The target is shikimate kinase from Ferrimicrobium.

Target sequence: MTTINGTDIDIQGRPHWPQIVLTGFMGAGKSTLGALLARHLGVPFYDSDSLIEAATGRRIADLFAHEGEARFRDLEHQAIASVASQPCTVLALGGGSLMHPGTRLLLCSTYMIYLEITAETARARIANPSDRPLARSAQLDELLALREPIYRSTASLILEAHDELPTVTLARVLAELPASFDQS

Starting binder sequence: SLREFLKALSKKQRERFEDALEDLEEEKGEDAVKAVLSVVGARFAAFILEENPDKISDEQMDEILDKFKDF

Predicted starting complex, target first:
Amino acid sequence: MTTINGTDIDIQGRPHWPQIVLTGFMGAGKSTLGALLARHLGVPFYDSDSLIEAATGRRIADLFAHEGEARFRDLEHQAIASVASQPCTVLALGGGSLMHPGTRLLLCSTYMIYLEITAETARARIANPSDRPLARSAQLDELLALREPIYRSTASLILEAHDELPTVTLARVLAELPASFDQS
Amino acid sequence: SLREFLKALSKKQRERFEDALEDLEEEKGEDAVKAVLSVVGARFAAFILEENPDKISDEQMDEILDKFKDF
Repeated sequence: MTTINGTDIDIQGRPHWPQIVLTGFMGAGKSTLGALLARHLGVPFYDSDSLIEAATGRRIADLFAHEGEARFRDLEHQAIASVASQPCTVLALGGGSLMHPGTRLLLCSTYMIYLEITAETARARIANPSDRPLARSAQLDELLALREPIYRSTASLILEAHDELPTVTLARVLAELPASFDQS
Repeated sequence: SLREFLKALSKKQRERFEDALEDLEEEKGEDAVKAVLSVVGARFAAFILEENPDKISDEQMDEILDKFKDF
């Protein structure tokens, strides 16, 4: 591995930086921001829900309803394993992905960006989408409180998810990323 | 190799690794840990965050490797 202008380069002259992983509660905008970030960096984008659906041929809501959460988390872990820690890629996780300790182990060397959102804002943002099985609970405050310590303890960068255009959020991420992620 | 992967972890990444490993072993047993570590070792790319200079000690390294030396 050779460093040029603060960026690690493999023997083929490609940039070499750790996978960027977007984490955070439902409604934080992980997939939208992840897709924009990956496009900006010129690298592949993976979305855990899309990986699960591709691997199983089934919709997330159907898996949850028929298989239950524990089985879903195992399927989620297996799908994430297929792309975990691949350098120079962006991965957006589901809101509960980090609850599986095998998934946390798979991703321990990645650059994790926690998109922080309050339960109040999450409730407002997910009231319309019915395809998020855990979103309808009056217990969103409790669920966030349960998960928040894991989001924080795993984070490389914590960024508040403001009520703003996704391109504004992208600019904020790019301003905070270490210089080693600069592809230019 | 797993040893090279462990050497490259920052302090924060090491904490993530140790916490996740303990939780996984407790919840699903040592074989599950070995399976995940095999995936991690095969796909590891060395990335060093400049703000995290602390390294896992040689003693901690040997302890981990002894526990999982057969995977």

All structures and effects on binding described here are computed predictions, not measurements.

## Candidate 1

Mutating binder Lys11 to Glu, Asp23 to Gln, Val39 to Lys and Val40 to Ile gives a large predicted loss. In the starting design, which remains the baseline, both valines pack against target Leu106 and Asp23 forms a salt bridge with target Arg104. The variant cannot be placed reliably. Adding charge beside the leucine or removing the salt bridge could be responsible.

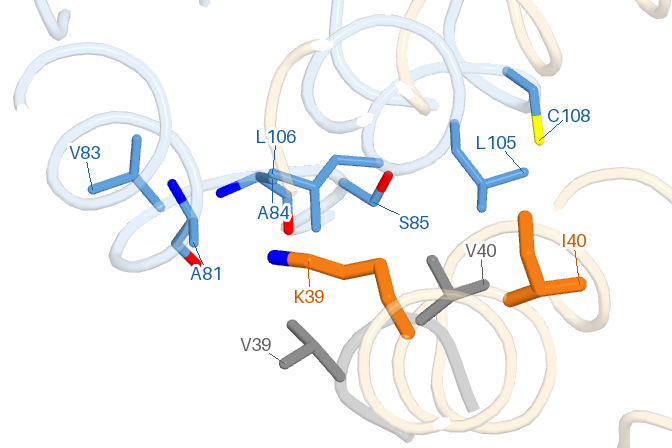
Val39 to Lys and Val40 to Ile overlaid on the baseline pose near target Leu106, with old side chains gray, new ones orange and target residues blue. Dashes in these pictures mark polar contacts in a single prediction; the text goes by what most predictions agree on, which may be fewer bonds.

## Candidate 2

Phe47 to Ser is expected to hurt greatly. The ring lies against target His16, Trp17, Pro18 and Pro87, and no dependable pose emerges without it. This baseline apparently relies on packing that a small polar side chain cannot supply.

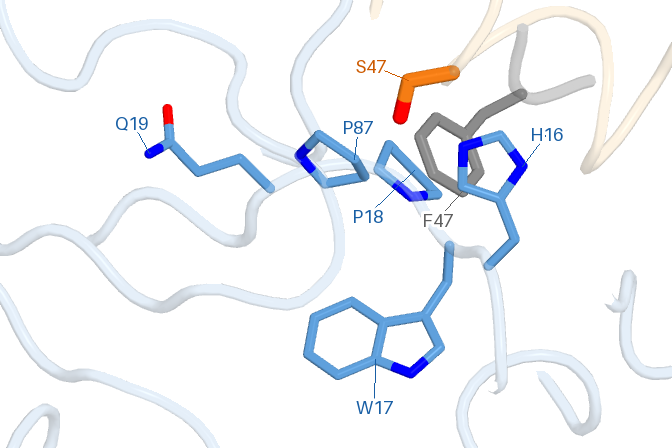
Phe47 to Ser overlaid on the baseline pose near target His16, Trp17, Pro18 and Pro87.

## Candidate 3

The calculation strongly disfavors combining Phe17 to Ile, Leu21 to Val and Phe47 to Tyr. Binder Phe17 covers target Leu105 and Cys108, while Leu21 only grazes that leucine. Smaller side chains may leave this patch underfilled, or the added hydroxyl may fit poorly, but the variant's placement is too uncertain to tell.

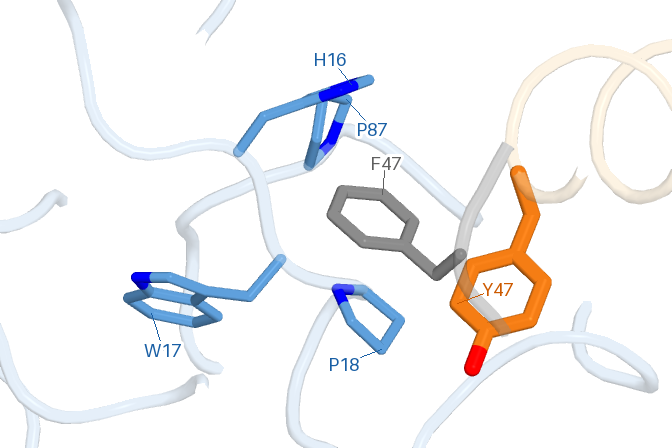
Phe47 to Tyr superimposed on the baseline pose beside target His16, Trp17, Pro18 and Pro87.

## Candidate 4

For Leu21 to Ile, Arg43 to Glu and Phe47 to Asn, the predicted effect is strongly negative. The binder gives up both the aromatic ring and the arginine that hydrogen-bonds to the backbone of target Ala81. Either change might explain why no convincing complex results.

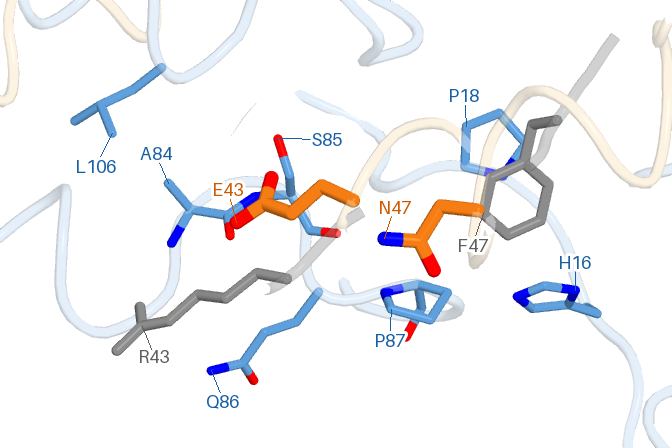
Arg43 to Glu and Phe47 to Asn overlaid on the baseline pose near target His16, Ala84 and Pro87.

## Candidate 5

Leu37 to Phe produces a large predicted loss. Both side chains pack against target Leu105, and binder Leu21 now does too. The contacts do not explain the loss, although the ring may fit less well between the binder's helices.

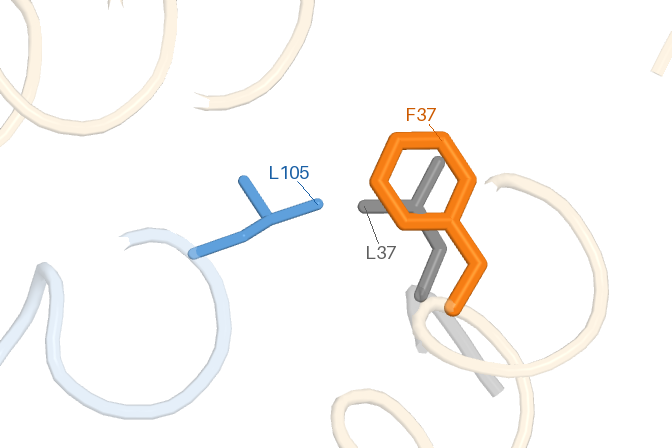
Leu37 to Phe beside target Leu105.

## Candidate 6

Arg43 to Asp is strongly disfavored by the calculation. Short, acidic aspartate cannot donate arginine's hydrogen bond to the backbone of target Ala81, and the pose becomes uncertain. A long donor probably suits the carbonyl groups near this helix end.

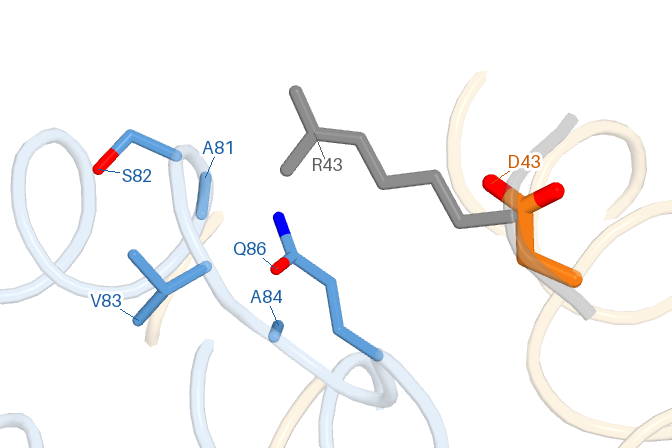
Arg43 to Asp overlaid on the baseline pose near target Ala81, Ser82 and Ala84.

## Candidate 7

Together, Phe17 to Leu, Ala20 to Tyr, Leu24 to Phe and Phe44 to Ile are expected to hurt severely. Binder Ala20 sits against target Arg104 and Leu105, and binder Leu24 against target Pro101 and Gly102. Aromatic replacements may crowd these sites, but with four mutations and no reliable pose, the cause remains open.

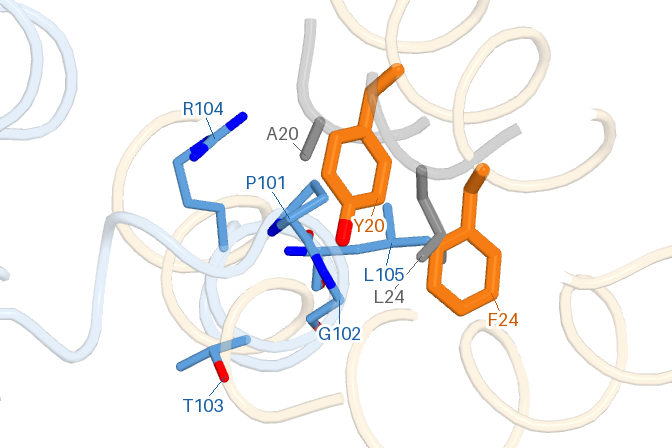
Ala20 to Tyr and Leu24 to Phe superimposed on the baseline pose along target Pro101 through Leu105.

## Candidate 8

Arg16 to Asn brings a predicted gain and becomes the baseline. In the binder's second helix, arginine hydrogen-bonds to target Ser156 and the backbones of target Cys108, Thr110 and Thr154. Asparagine bonds instead to the backbone of target Ser153, and binder Gln13 loses contact with target Ser109. These losses do not explain the gain, though a shorter, neutral side chain may be easier to accommodate.

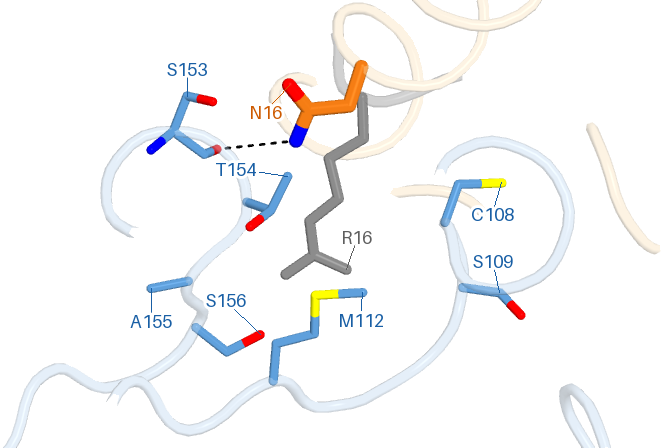
Arg16 to Asn near target Cys108, Ser153 and Thr154.

## Candidate 9

The predicted effect of Ala20 to Ser, Leu21 to Lys, Leu49 to Ile and Ile56 to Leu is positive, and all four are carried forward. Ser20 preserves alanine's packing and adds a hydrogen bond to target Arg104. Lys21 rests on target Leu105, presumably through its hydrocarbon stem, and Leu56 reaches target Ile9. Position 49 still makes no lasting contact.

The pose also shifts: binder Gln13 bonds to the backbone of target Thr110, binder Glu51 bonds to target His16, and binder Asn16 meets target Thr154. No single mutation can be credited.

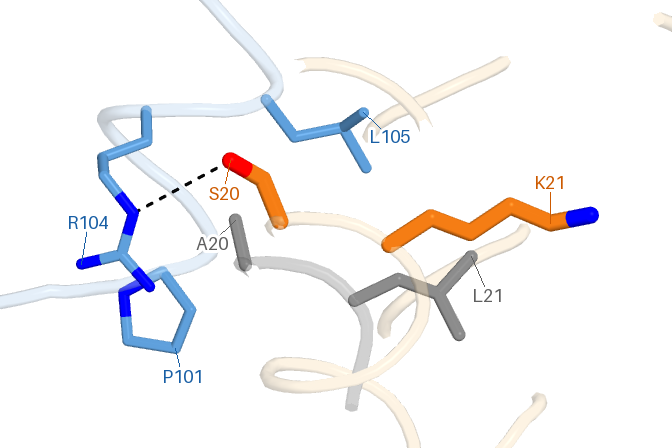
Ala20 to Ser and Leu21 to Lys beside target Arg104 and Leu105.

## Candidate 10

Asp23 to Glu, Phe47 to Thr and Pro53 to Arg are jointly expected to help, and they enter the baseline. Glu23 retains the packing against target Pro101 and the salt bridge to target Arg104, while position 53 stays out of steady contact. Thr47 meets target Arg14, where the ring touched target His16 and Pro87. Binder Phe44 gains target Ile11, although binder Asn16 and Glu51 lose their hydrogen bonds. Given serine's earlier result at position 47, the shifted pose may have made the ring dispensable.

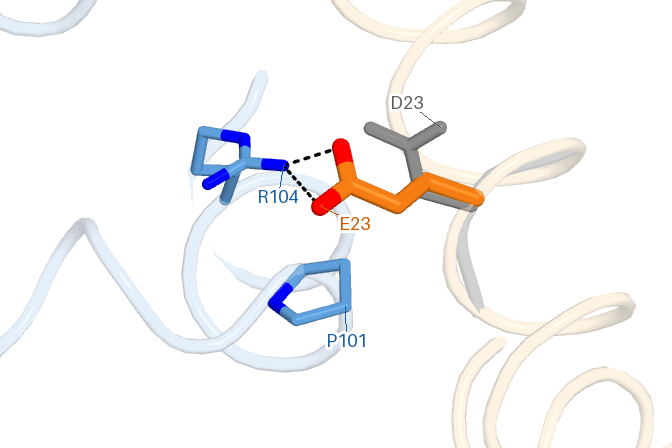
Asp23 to Glu beside target Pro101 and Arg104.

## Candidate 11

A large predicted loss follows from Asn16 to Glu. Asparagine only brushes target Arg104, Cys108 and Thr154, yet the glutamate variant finds no trustworthy placement. Negative charge may be poorly tolerated among the nearby backbone carbonyls.

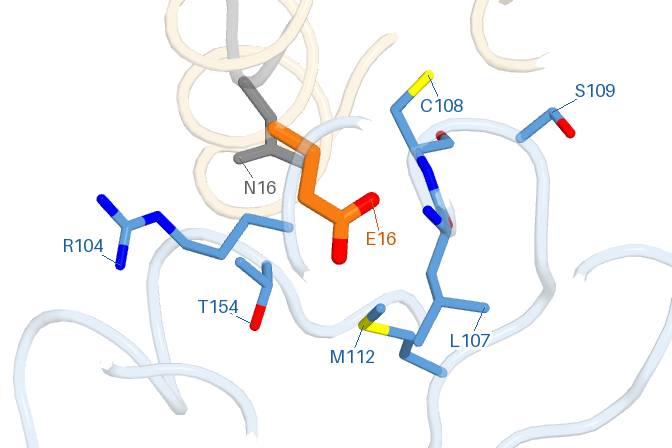
Asn16 to Glu overlaid on the baseline pose near target Arg104, Cys108 and Thr154.

## Candidate 12

Phe5 to Asn, Glu50 to Leu and Lys55 to Leu are heavily disfavored by the calculation. Leu50 gains packing against target His16 and Pro87, but position 5 releases target Cys108 and Ser109, and position 55 releases target Thr7. The binder shifts, also shedding contacts with target Ile9, Ile11 and Pro15. These losses plausibly outweigh the new packing.

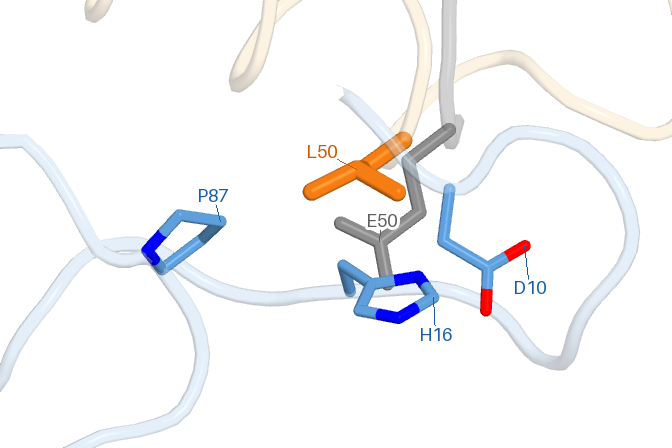
Glu50 to Leu near target His16 and Pro87, with the old binder overlaid on the new pose.

## Candidate 13

Val39 to Ile is predicted to be about neutral and is not kept. Either residue packs against target Leu106, suggesting room for an extra carbon. Binder Asn16 regains contact with target Ser153 and Thr154 without evident benefit.

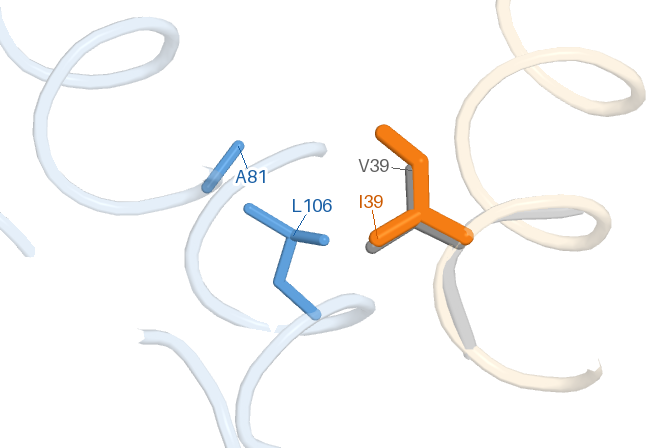
Val39 to Ile beside target Ala81 and Leu106.

## Candidate 14

Phe44 to Tyr leaves the prediction essentially unchanged, so the baseline stands. The ring still lies against target Ile11 and adds a hydrogen bond to its backbone. That bond may merely repay the cost of removing water from the hydroxyl.

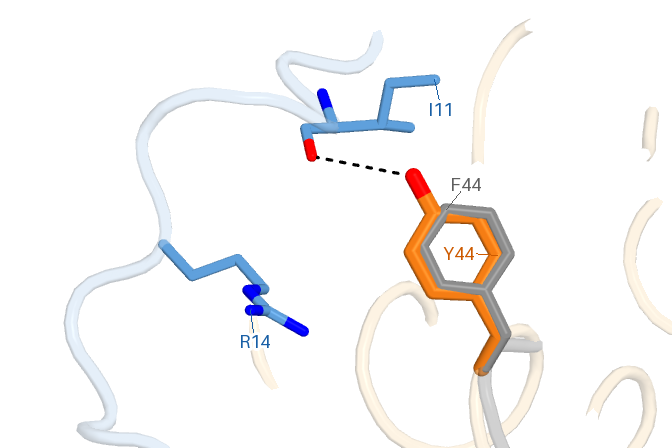
Phe44 to Tyr near target Ile11 and Arg14.

## Candidate 15

With Gln13 to Phe, Val36 to His, Gln60 to Arg and Glu63 to Thr, the predicted effect is sharply negative. In the baseline, Gln13 bonds to the backbone of target Thr110, Gln60 bonds to target Thr7, and Val36 contacts target Leu105 and Leu106. The variant's pose is unresolved, but lost hydrogen bonds or a polar ring against the leucines could contribute.

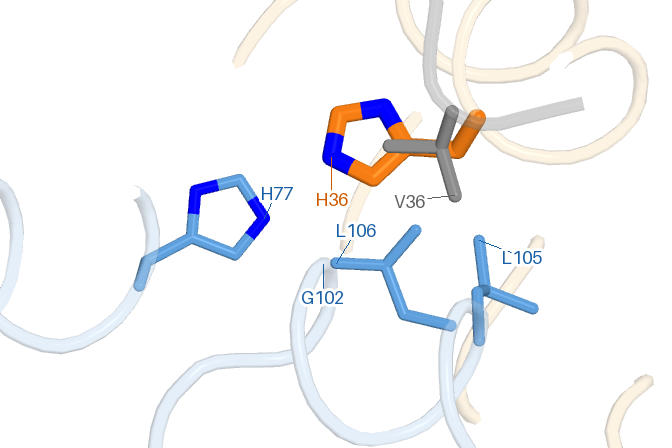
Val36 to His near target Leu105 and Leu106.

## Candidate 16

Leu9 to Ala is expected to hurt substantially. This loop leucine packs against target Ser109, whereas alanine holds no steady contact. Binder Gln13, Phe44 and Asn52 also lose contacts, despite gains at binder Asn16, Thr47 and Glu51. The leucine may therefore help seat the wider interface.

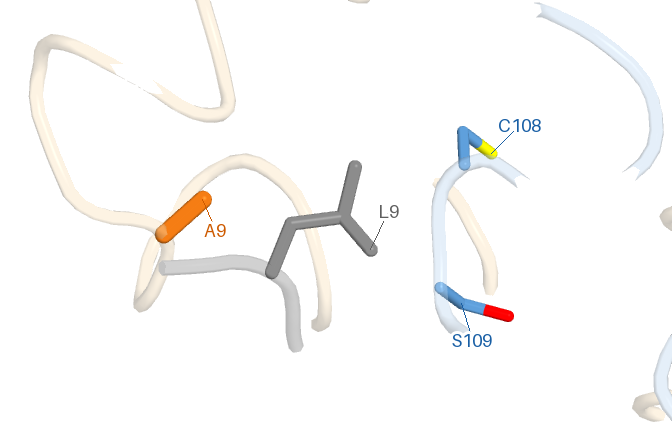
Leu9 to Ala beside target Cys108 and Ser109.

## Final design

Candidate 10 is the best design, with a large predicted gain over the start. It carries Arg16 to Asn, Ala20 to Ser, Leu21 to Lys, Asp23 to Glu, Phe47 to Thr, Leu49 to Ile, Pro53 to Arg and Ile56 to Leu.

Final binder sequence: SLREFLKALSKKQRENFEDSKEELEEEKGEDAVKAVLSVVGARFAATIIEENRDKLSDEQMDEILDKFKDF

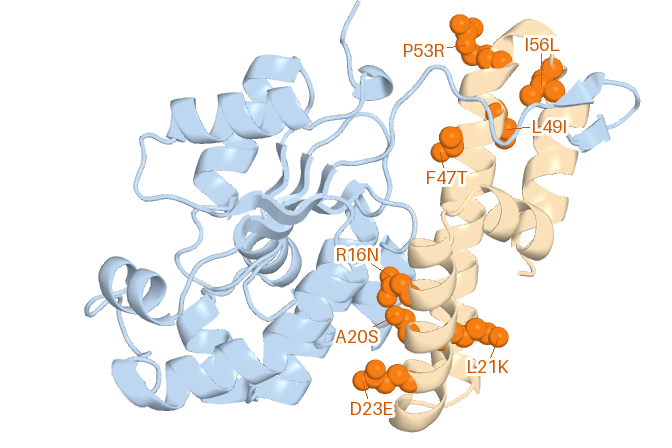
The final complex, with the target pale blue, the binder pale orange and mutated side chains as orange spheres.

The predictions favor a nonpolar face over target Leu105 and Leu106, built from binder Phe17 and the aliphatic Val36, Leu37, Val39 and Val40. Bulky binder Phe5 and Leu9 extend it to target Ser109, binder Leu24 covers target Pro101, and binder Phe44 and Ile48 meet target Ile11.

Around this face, the favored design pairs target Arg104 with a small hydroxyl side chain at binder position 20 and an acid at 23, and target Asp74 with binder Lys28. Binder Lys12, Gln13 and Arg43 supply hydrogen bonds to the target backbone, and position 16 fares better with neutral asparagine than with arginine.

Single mutations argue against an acid at binder position 16 or 43, phenylalanine at 37 and alanine at 9. Removing the ring at 47 depends on context: serine is disfavored in the starting design, while threonine is accepted alongside other mutations in the shifted pose. An extra contact does not by itself ensure a predicted gain.